# Fitting an antibody to a bacteriophage protein

The site on this bacteriophage protein mixes acidic and polar loops with strands bearing valine, tyrosine and lysine. A binder must cover the greasy surfaces while compensating polar groups for the water they lose. Here the binder is an antibody Fv. All structures and changes in binding come from computation, and none has been measured.

Target: MEVRIKSVNGSSPLPANLQMDVVYKAVRIDANRMKVTCDDGQVITTSISKSGYLGDWGEWEILSEDSQQ

Starting design: VH: EVQLLESGGGLVQPGGSLRLSCAASGFTLDRGLMSWVRQAPGKGLEWVSSITLELGDTYYADSVKGRFTISRDNSKNTLYLQMNSLRAEDTAVYYCARLGTSGGGGGSFGDVWGQGTTVTVSS VL: QAVLTQPASLSASPGASASLTCTLRSGINVGYLQIYWYQQKPGSPPQYLLRYYSDSNKQQGSGVPSRFSGSKDASANAGILLISGLQSEDEADYYCMIHRSVAWVFGGGTKLTVL

The two are predicted to dock like this:
Amino acid sequence: MEVRIKSVNGSSPLPANLQMDVVYKAVRIDANRMKVTCDDGQVITTSISKSGYLGDWGEWEILSEDSQQ
Amino acid sequence: EVQLLESGGGLVQPGGSLRLSCAASGFTLDRGLMSWVRQAPGKGLEWVSSITLELGDTYYADSVKGRFTISRDNSKNTLYLQMNSLRAEDTAVYYCARLGTSGGGGGSFGDVWGQGTTVTVSS
Amino acid sequence: QAVLTQPASLSASPGASASLTCTLRSGINVGYLQIYWYQQKPGSPPQYLLRYYSDSNKQQGSGVPSRFSGSKDASANAGILLISGLQSEDEADYYCMIHRSVAWVFGGGTKLTVL
Repeated sequence: MEVRIKSVNGSSPLPANLQMDVVYKAVRIDANRMKVTCDDGQVITTSISKSGYLGDWGEWEILSEDSQQ
Repeated sequence: EVQLLESGGGLVQPGGSLRLSCAASGFTLDRGLMSWVRQAPGKGLEWVSSITLELGDTYYADSVKGRFTISRDNSKNTLYLQMNSLRAEDTAVYYCARLGTSGGGGGSFGDVWGQGTTVTVSS
Repeated sequence: QAVLTQPASLSASPGASASLTCTLRSGINVGYLQIYWYQQKPGSPPQYLLRYYSDSNKQQGSGVPSRFSGSKDASANAGILLISGLQSEDEADYYCMIHRSVAWVFGGGTKLTVL
């Protein structure tokens, strides 16, 4: 599954290992959550639509998903 | 204290194979990213391959995809690069490298490079 | 077109400043990227200098003198490494790098000569 930051909500800065306009590899956990591999290889567990890593509950967008994982 | 030591370089003919090793000390291969970067004689740095340490996902530059395989053995705290179907353009010094965790330096490690091992592909 | 473009060489005098540029190709916005900088002396591996995203989101490498600093020129779509108070030991090759996820993309490098 490939994901990208859709929006950052609020004024909190992004973590240093996440960048706008970069496609990340992710593995879906369930309908609302995924694991994302960041720039430095760190794996985070995050909500897709209300991510605490993207300021105050920002959003990820799913660009591609090959099959259910 | 934190060190990376490459080995396994040498002279090999085109079409041959070689396995590089990178022994890590002062940290464990359990999280973050490990990479191979090469530098041809008199040329710049070129990323070759990376492995994520938590999930074990592997990534390759287009120039080596299908010929090189990155792997690790956590019991030996060692990273490997298996190089097959070697070509003259693969001649380079090969470095293993690690970025720090979380934000490119969240720990005290910072960016760590080995001293490199030389691969020469020549007939 | 290369993803990152660096001038092949640059010369500056001891005590002066050098401004090394790392220009992103069209379609990639420097404002969205962490720009990493490395120094390499002959016969040695590269050494991490610093990364720069913004003045509030940057990191100096361990033991790297404060006379090395990063910035960006948005109008030129470029990352910048500034070396002030140049010393003879600053003569080296300098590489910029960005991540595309876990993939590393290097510039071609700039050879800095201190004369």

Numbering is sequential along each chain and follows no antibody scheme. Each design makes its swaps in the parent, the best design so far, and replaces it only by ranking higher.

## The strands and their neighbouring loops

Problem: Heavy-chain Arg31 (CDR-H1) has no steady target contact, while light-chain Val102 (CDR-L3) grazes target Thr37, Cys38, Asp39 and Gly41. Does heavy-chain R31T + light-chain V102Y strengthen predicted binding?

Solution: Yes, predicted binding strengthens, and this design becomes the parent. The new threonine makes no steady contact. The tyrosine packs against target Tyr24, Lys25 and Thr37 and hydrogen-bonds to the Lys25 and Thr37 backbones, while light-chain Ser101 gains a hydrogen bond to target Val23's backbone. Tyrosine's ring and hydroxyl plausibly suit these strands, although neither swap is tested alone.

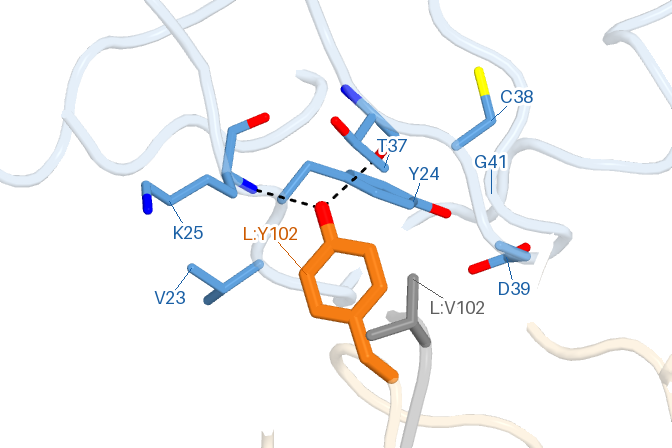
Light-chain V102Y, with the old side chain gray, the new one orange, and target residues including Tyr24, Lys25 and Thr37 blue. Throughout, dashed lines are the polar contacts of just the one model drawn; a bond that most other predictions lack is treated as absent in the text.

Problem: Heavy-chain Leu33 (CDR-H1) rests against target Asp40, and their backbones hydrogen-bond. Is L33V expected to increase affinity?

Solution: No; a large decrease is expected. The variant cannot be placed reliably, so its contacts are unknown. Valine, shorter and branched nearer the backbone, may spoil the close fit.

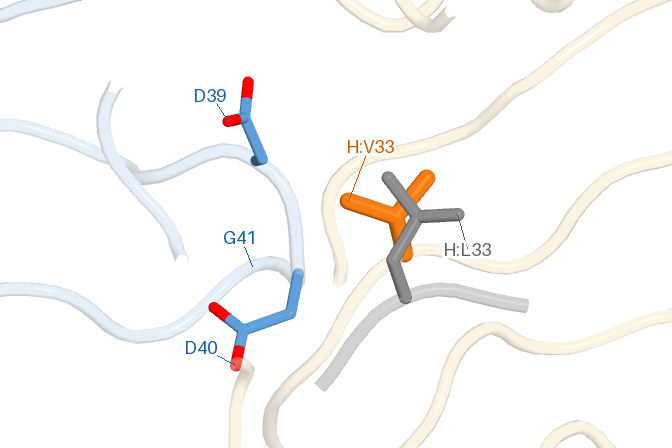
Heavy-chain L33V beside target Asp39, Asp40 and Gly41.

Problem: Heavy-chain Glu54 (CDR-H2) lies against target Val43. A colleague thinks E54V weakens predicted binding. Do you agree?

Solution: No, the variant is predicted to bind more strongly and becomes the parent. Valine packs against the same residue, so the benefit probably comes from removing a charge beside a nonpolar surface.

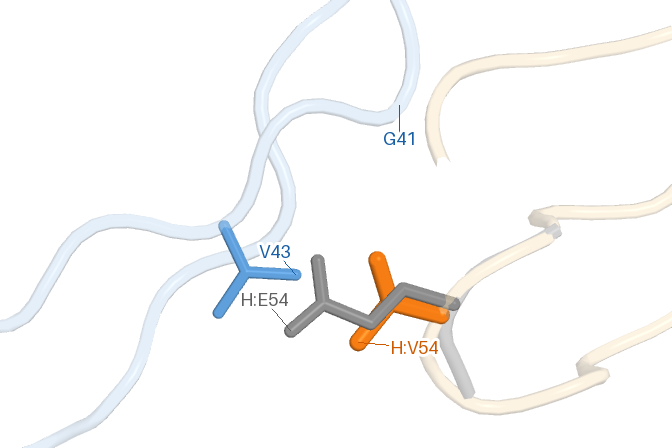
Heavy-chain E54V beside target Gly41 and Val43.

Problem: In this parent, heavy-chain Asp57 (CDR-H2) only brushes target Lys25, and light-chain Arg51 (framework) brushes target Ala16. Explain briefly how heavy-chain D57A + light-chain R51Q changes modelled binding.

Solution: It severely erodes modelled binding, leaving no trustworthy structure. The aspartate forms a salt bridge with target Lys25 in the starting design, so its charge may matter, but either swap could be responsible.

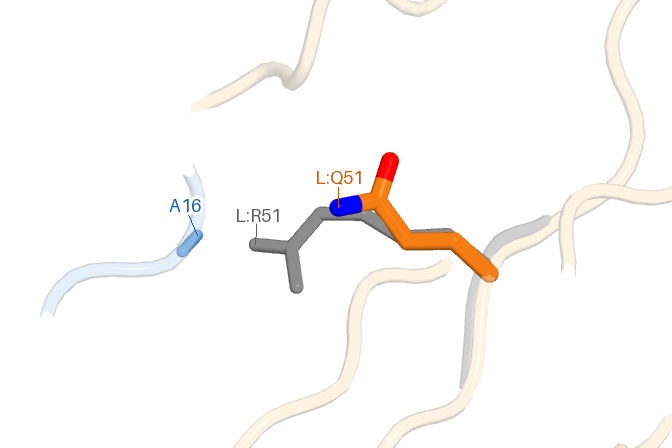
Light-chain R51Q near target Ala16, with the variant laid onto the parent's pose.

Problem: Heavy-chain Val54 packs against target Val43. Describe the change in predicted affinity from V54A.

Solution: Predicted affinity holds steady, and the parent keeps valine. Alanine hardly reaches target Val43, which suggests that shedding glutamate matters more here than packing.

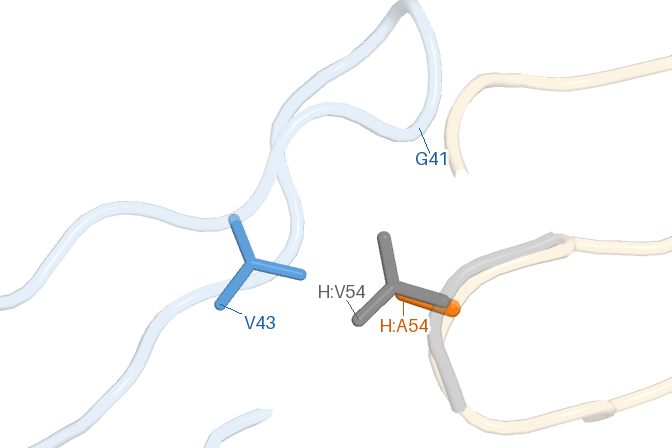
Heavy-chain V54A beside target Gly41 and Val43.

## The loops around target Asp21 and Asp40

Problem: Light-chain Tyr32 (CDR-L1) lies against target Met20 and Asp21. Does Y32R strengthen predicted binding?

Solution: No, predicted binding stays about the same. Arginine keeps the packing and forms a salt bridge with target Asp21, but light-chain His99 loses its backbone hydrogen bond to target Gln19. That loss, or the cost of stripping water from the charges, may offset the bridge.

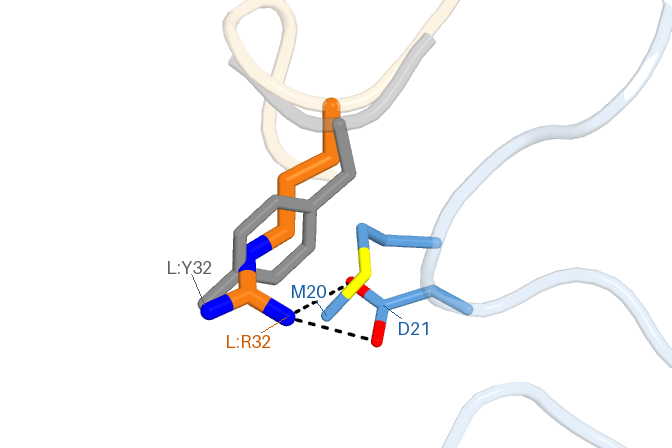
Light-chain Y32R beside target Met20 and Asp21.

Problem: In CDR-H3, heavy-chain Thr101 grazes target Asp40, and heavy-chain Gly104 grazes target Pro15 and Asn17. Is T101S + G104S expected to increase affinity?

Solution: No; essentially no change is expected. Heavy-chain Ser101 still grazes target Asp40, and heavy-chain Ser104 has no steady contact. Both positions seem peripheral.

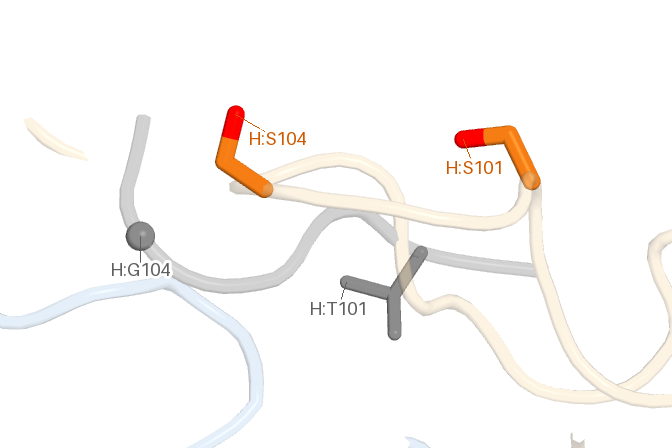
Heavy-chain T101S + G104S, with the parent laid onto the new pose and no target residue near enough to draw.

Problem: Light-chain Gln34 (CDR-L1) packs against target Gln19 and hydrogen-bonds to it through its own backbone. Is a colleague right that Q34A lowers predicted affinity?

Solution: No, predicted binding is comparable. Alanine loses the packing but keeps the backbone bond, so the longer side chain appears dispensable.

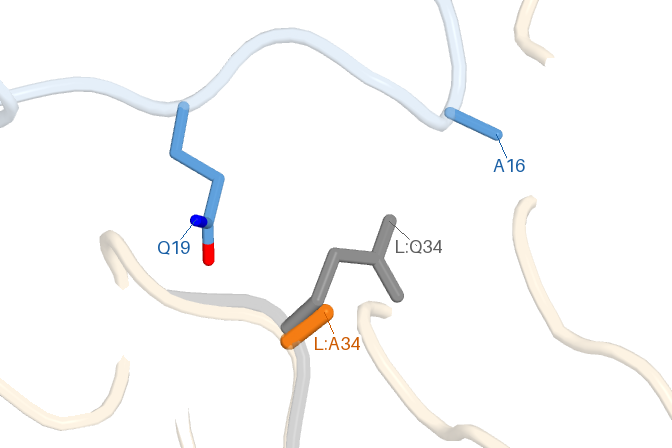
Light-chain Q34A beside target Ala16 and Gln19.

Problem: Heavy-chain Leu99 (CDR-H3) presses against target Asp40. Light-chain Tyr102 covers target Tyr24, Lys25 and Thr37, with hydrogen bonds to the target's backbone. Explain briefly how heavy-chain L99R + light-chain Y102V changes modelled binding.

Solution: It greatly erodes modelled binding. The arginine finds no steady partner despite the nearby aspartates, and the valine only skims the surface. Heavy-chain Thr52 loses its packing against target Thr37, and light-chain Ser101 its bond to target Val23. Heavy-chain Leu33 and Leu55 gain packing, apparently too little to compensate. Both swaps may contribute.

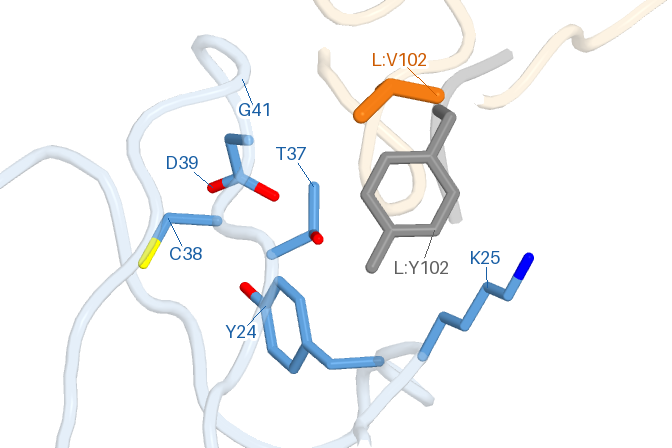
Light-chain Y102V among target residues including Tyr24, Lys25 and Thr37.

Problem: Heavy-chain Thr101 just reaches target Asp40, while light-chain Tyr32 rests on target Met20 and Asp21. Describe the change in predicted affinity from heavy-chain T101L + light-chain Y32D.

Solution: Predicted affinity holds steady. The leucine packs against target Asn17 and Asp40. The aspartate keeps the old packing and gains a backbone-to-backbone hydrogen bond with target Met20, but brings like charge near target Asp21. These effects may cancel, or each may be small.

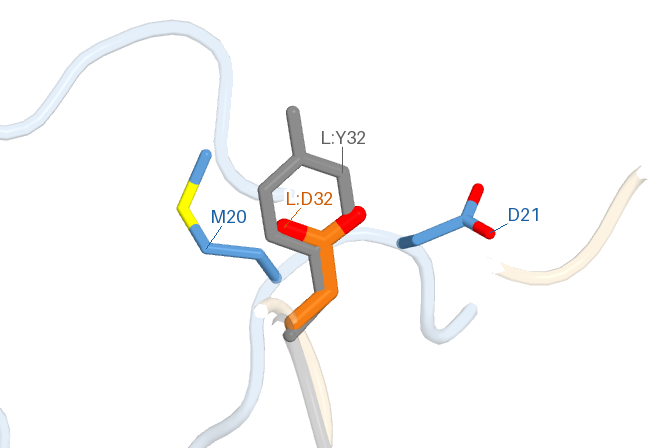
Light-chain Y32D beside target Met20 and Asp21.

## CDR-L3 and the heavy-chain loops

Problem: Light-chain Ala103 (CDR-L3) makes no steady target contact. Does A103R strengthen predicted binding?

Solution: Yes, predicted binding strengthens, and the swap is carried forward. Arginine has no steady contact either, but light-chain Arg100 now packs against target Val22 and hydrogen-bonds to target Asp21's backbone. The effect may be indirect, through loop shape or longer-range attraction to the acidic site.

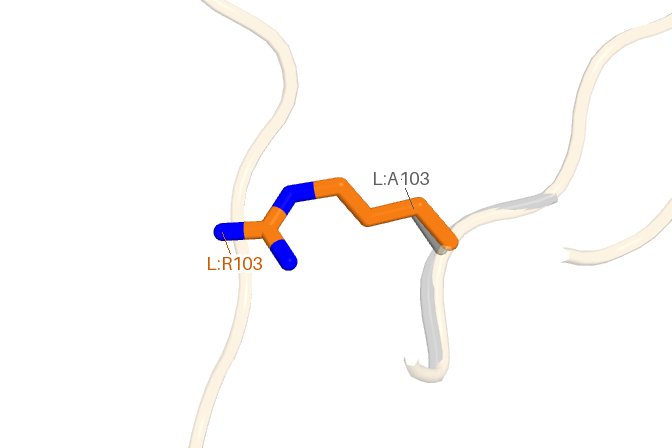
Light-chain A103R, with no target residue near enough to draw.

Problem: In CDR-H1, heavy-chain Thr31 now hydrogen-bonds to target Gln42, and heavy-chain Gly32 brushes target Asp40, Gly41 and Gln42. Is T31Q + G32T expected to increase affinity?

Solution: No; a large decrease is expected. The glutamine makes no steady contact, and the new threonine only grazes target Asp40. That aspartate gains a hydrogen bond from heavy-chain Thr101 but loses heavy-chain Leu99's packing and heavy-chain Ser102's backbone bond. Replacing glycine may distort the surrounding loops, although the swaps are not separated.

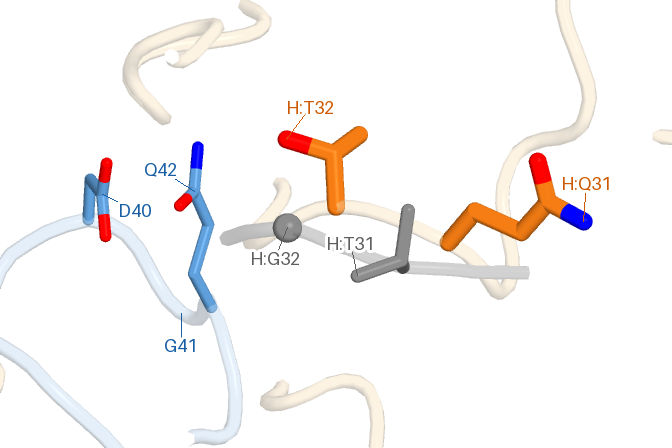
Heavy-chain T31Q + G32T beside target Asp40, Gly41 and Gln42.

Problem: Heavy-chain Val54 rests on target Val43. Light-chain His99 (CDR-L3) packs against target Asp39 and hydrogen-bonds to target Gln19 through both backbone and side chain. A colleague expects heavy-chain V54A + light-chain H99L to bind more poorly than the parent. What is your opinion?

Solution: It is predicted to bind more strongly and becomes the parent. The alanine makes only glancing contacts, while the leucine keeps histidine's backbone bond and packing. Light-chain Asn57 gains packing against target Ala16, and light-chain Arg100 loses it against target Val22. Since V54A alone is neutral in an earlier parent, H99L probably supplies the gain, perhaps because leucine is cheaper to bury.

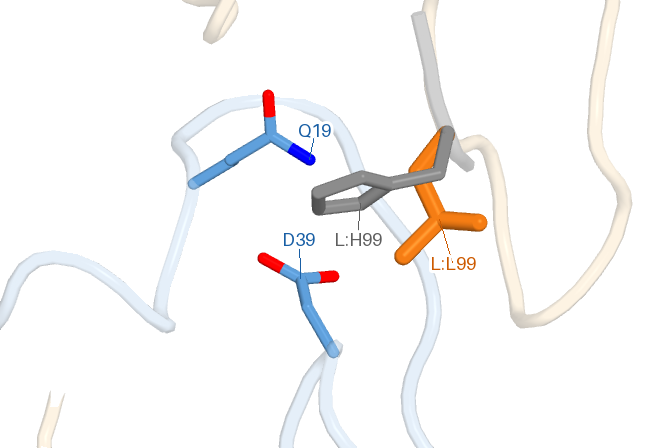
Light-chain H99L beside target Gln19 and Asp39.

Problem: Heavy-chain Thr101 lightly touches target Asp40 and Gln42. Explain briefly how T101F changes modelled binding.

Solution: It leaves modelled binding as is. Phenylalanine packs against both residues, yet, as with leucine here, extra contact seems to add little.

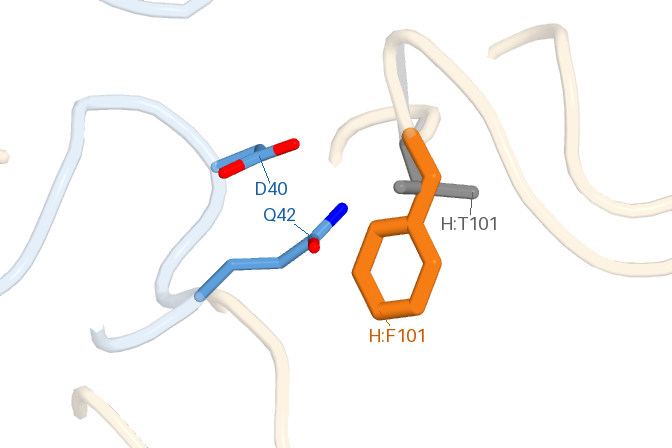
Heavy-chain T101F beside target Asp40 and Gln42.

Problem: Heavy-chain Thr31 now grazes target Gly41. Light-chain Leu99 packs against target Asp39, and its backbone bonds to target Gln19. Describe the change in predicted affinity from heavy-chain T31G + light-chain L99R.

Solution: Predicted affinity falls. The glycine has no steady contact. The arginine keeps the backbone bond but loses the packing without forming a salt bridge, and light-chain Asn57 loses its packing against target Ala16. A long, charged side chain may fit poorly here, though the glycine could share the blame.

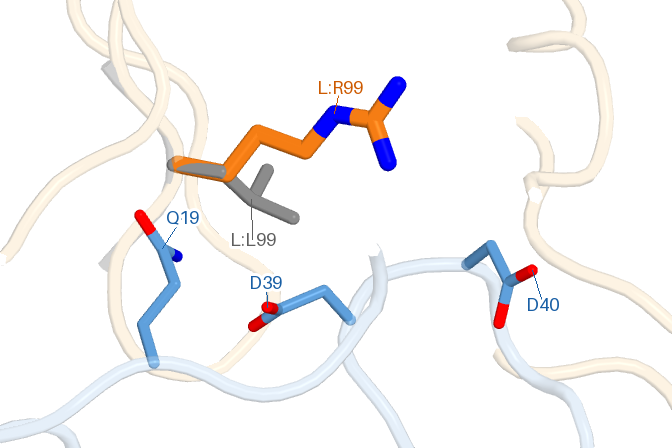
Light-chain L99R beside target Gln19, Asp39 and Asp40.

## Around the light-chain tyrosines

Problem: Heavy-chain Gly104 now lacks steady contact, while light-chain Tyr32 lies on target Met20 and Asp21. Does heavy-chain G104S + light-chain Y32S strengthen predicted binding?

Solution: No, predicted binding stays about the same. Heavy-chain Ser104 finds no partner, while light-chain Ser32 keeps the packing and hydrogen-bonds to target Asp21. Heavy-chain Ser102 gains packing against target Asn17. The aromatic ring appears unnecessary here.

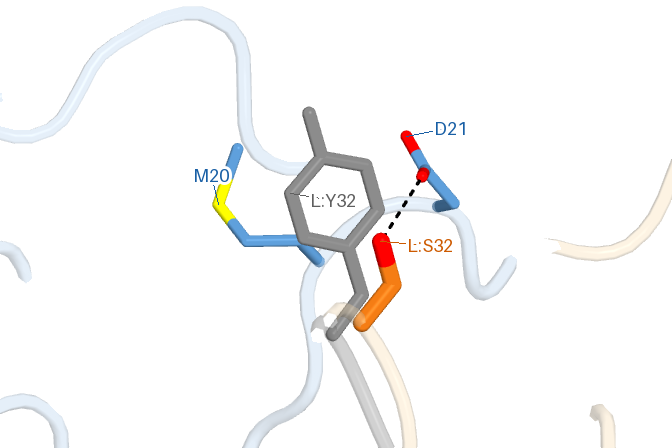
Light-chain Y32S beside target Met20 and Asp21.

Problem: Light-chain Arg51 brushes target Ala16, and light-chain Tyr102 retains its packing and hydrogen bonds around target Tyr24, Lys25 and Thr37. Is R51Y + Y102R expected to increase affinity?

Solution: No; a large decrease is expected, and no dependable structure emerges. Losing tyrosine's fit is a plausible cause, but the other design that replaces light-chain Arg51 also fares very badly, so neither swap can be singled out.

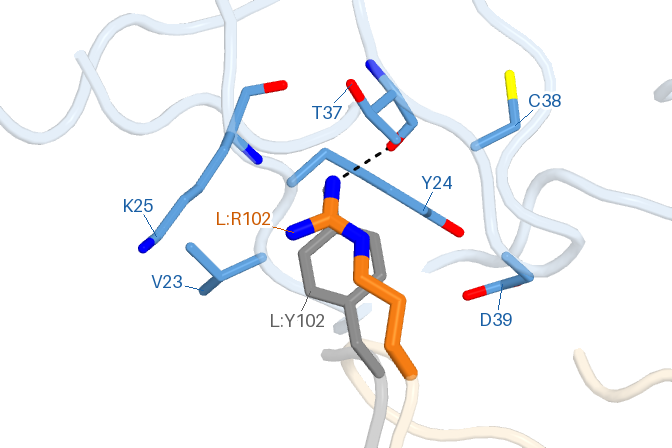
Light-chain Y102R among target residues including Tyr24, Lys25 and Thr37.

## The whole interface

The best design carries heavy-chain R31T + E54A and light-chain H99L + V102Y + A103R. Its predicted binding is far better than that of the starting design, and its interface is modelled with confidence.

Final design: VH: EVQLLESGGGLVQPGGSLRLSCAASGFTLDTGLMSWVRQAPGKGLEWVSSITLALGDTYYADSVKGRFTISRDNSKNTLYLQMNSLRAEDTAVYYCARLGTSGGGGGSFGDVWGQGTTVTVSS VL: QAVLTQPASLSASPGASASLTCTLRSGINVGYLQIYWYQQKPGSPPQYLLRYYSDSNKQQGSGVPSRFSGSKDASANAGILLISGLQSEDEADYYCMILRSYRWVFGGGTKLTVL

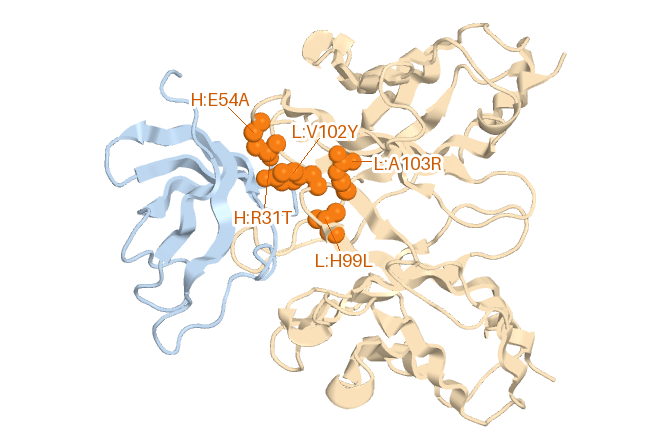
The final complex, with the target pale blue, the binder pale orange and side chains that differ from the start as orange spheres.

The predictions favor tyrosine at light-chain 102, lying across target Tyr24, Lys25 and Thr37, and leucines at heavy-chain 33, heavy-chain 99 and light-chain 99 against the target's Asp39–Asp40 loop. Of these, only heavy-chain 33 is tested alone. They also favor a small, nonpolar residue at heavy-chain 54 and arginine at light-chain 103, which makes no steady contact. Paired swaps suggest keeping heavy-chain Thr31, Gly32 and Asp57, the last salt-bridged to target Lys25, along with light-chain Arg51.

Light-chain 32 and 34 and heavy-chain 101 and 104 tolerate the swaps tried, and added contacts there bring no predicted gain. The predictions argue against shortening heavy-chain Leu33 to valine, leaving glutamate against target Val43, or trading packing residues for arginine merely because the target is acidic nearby.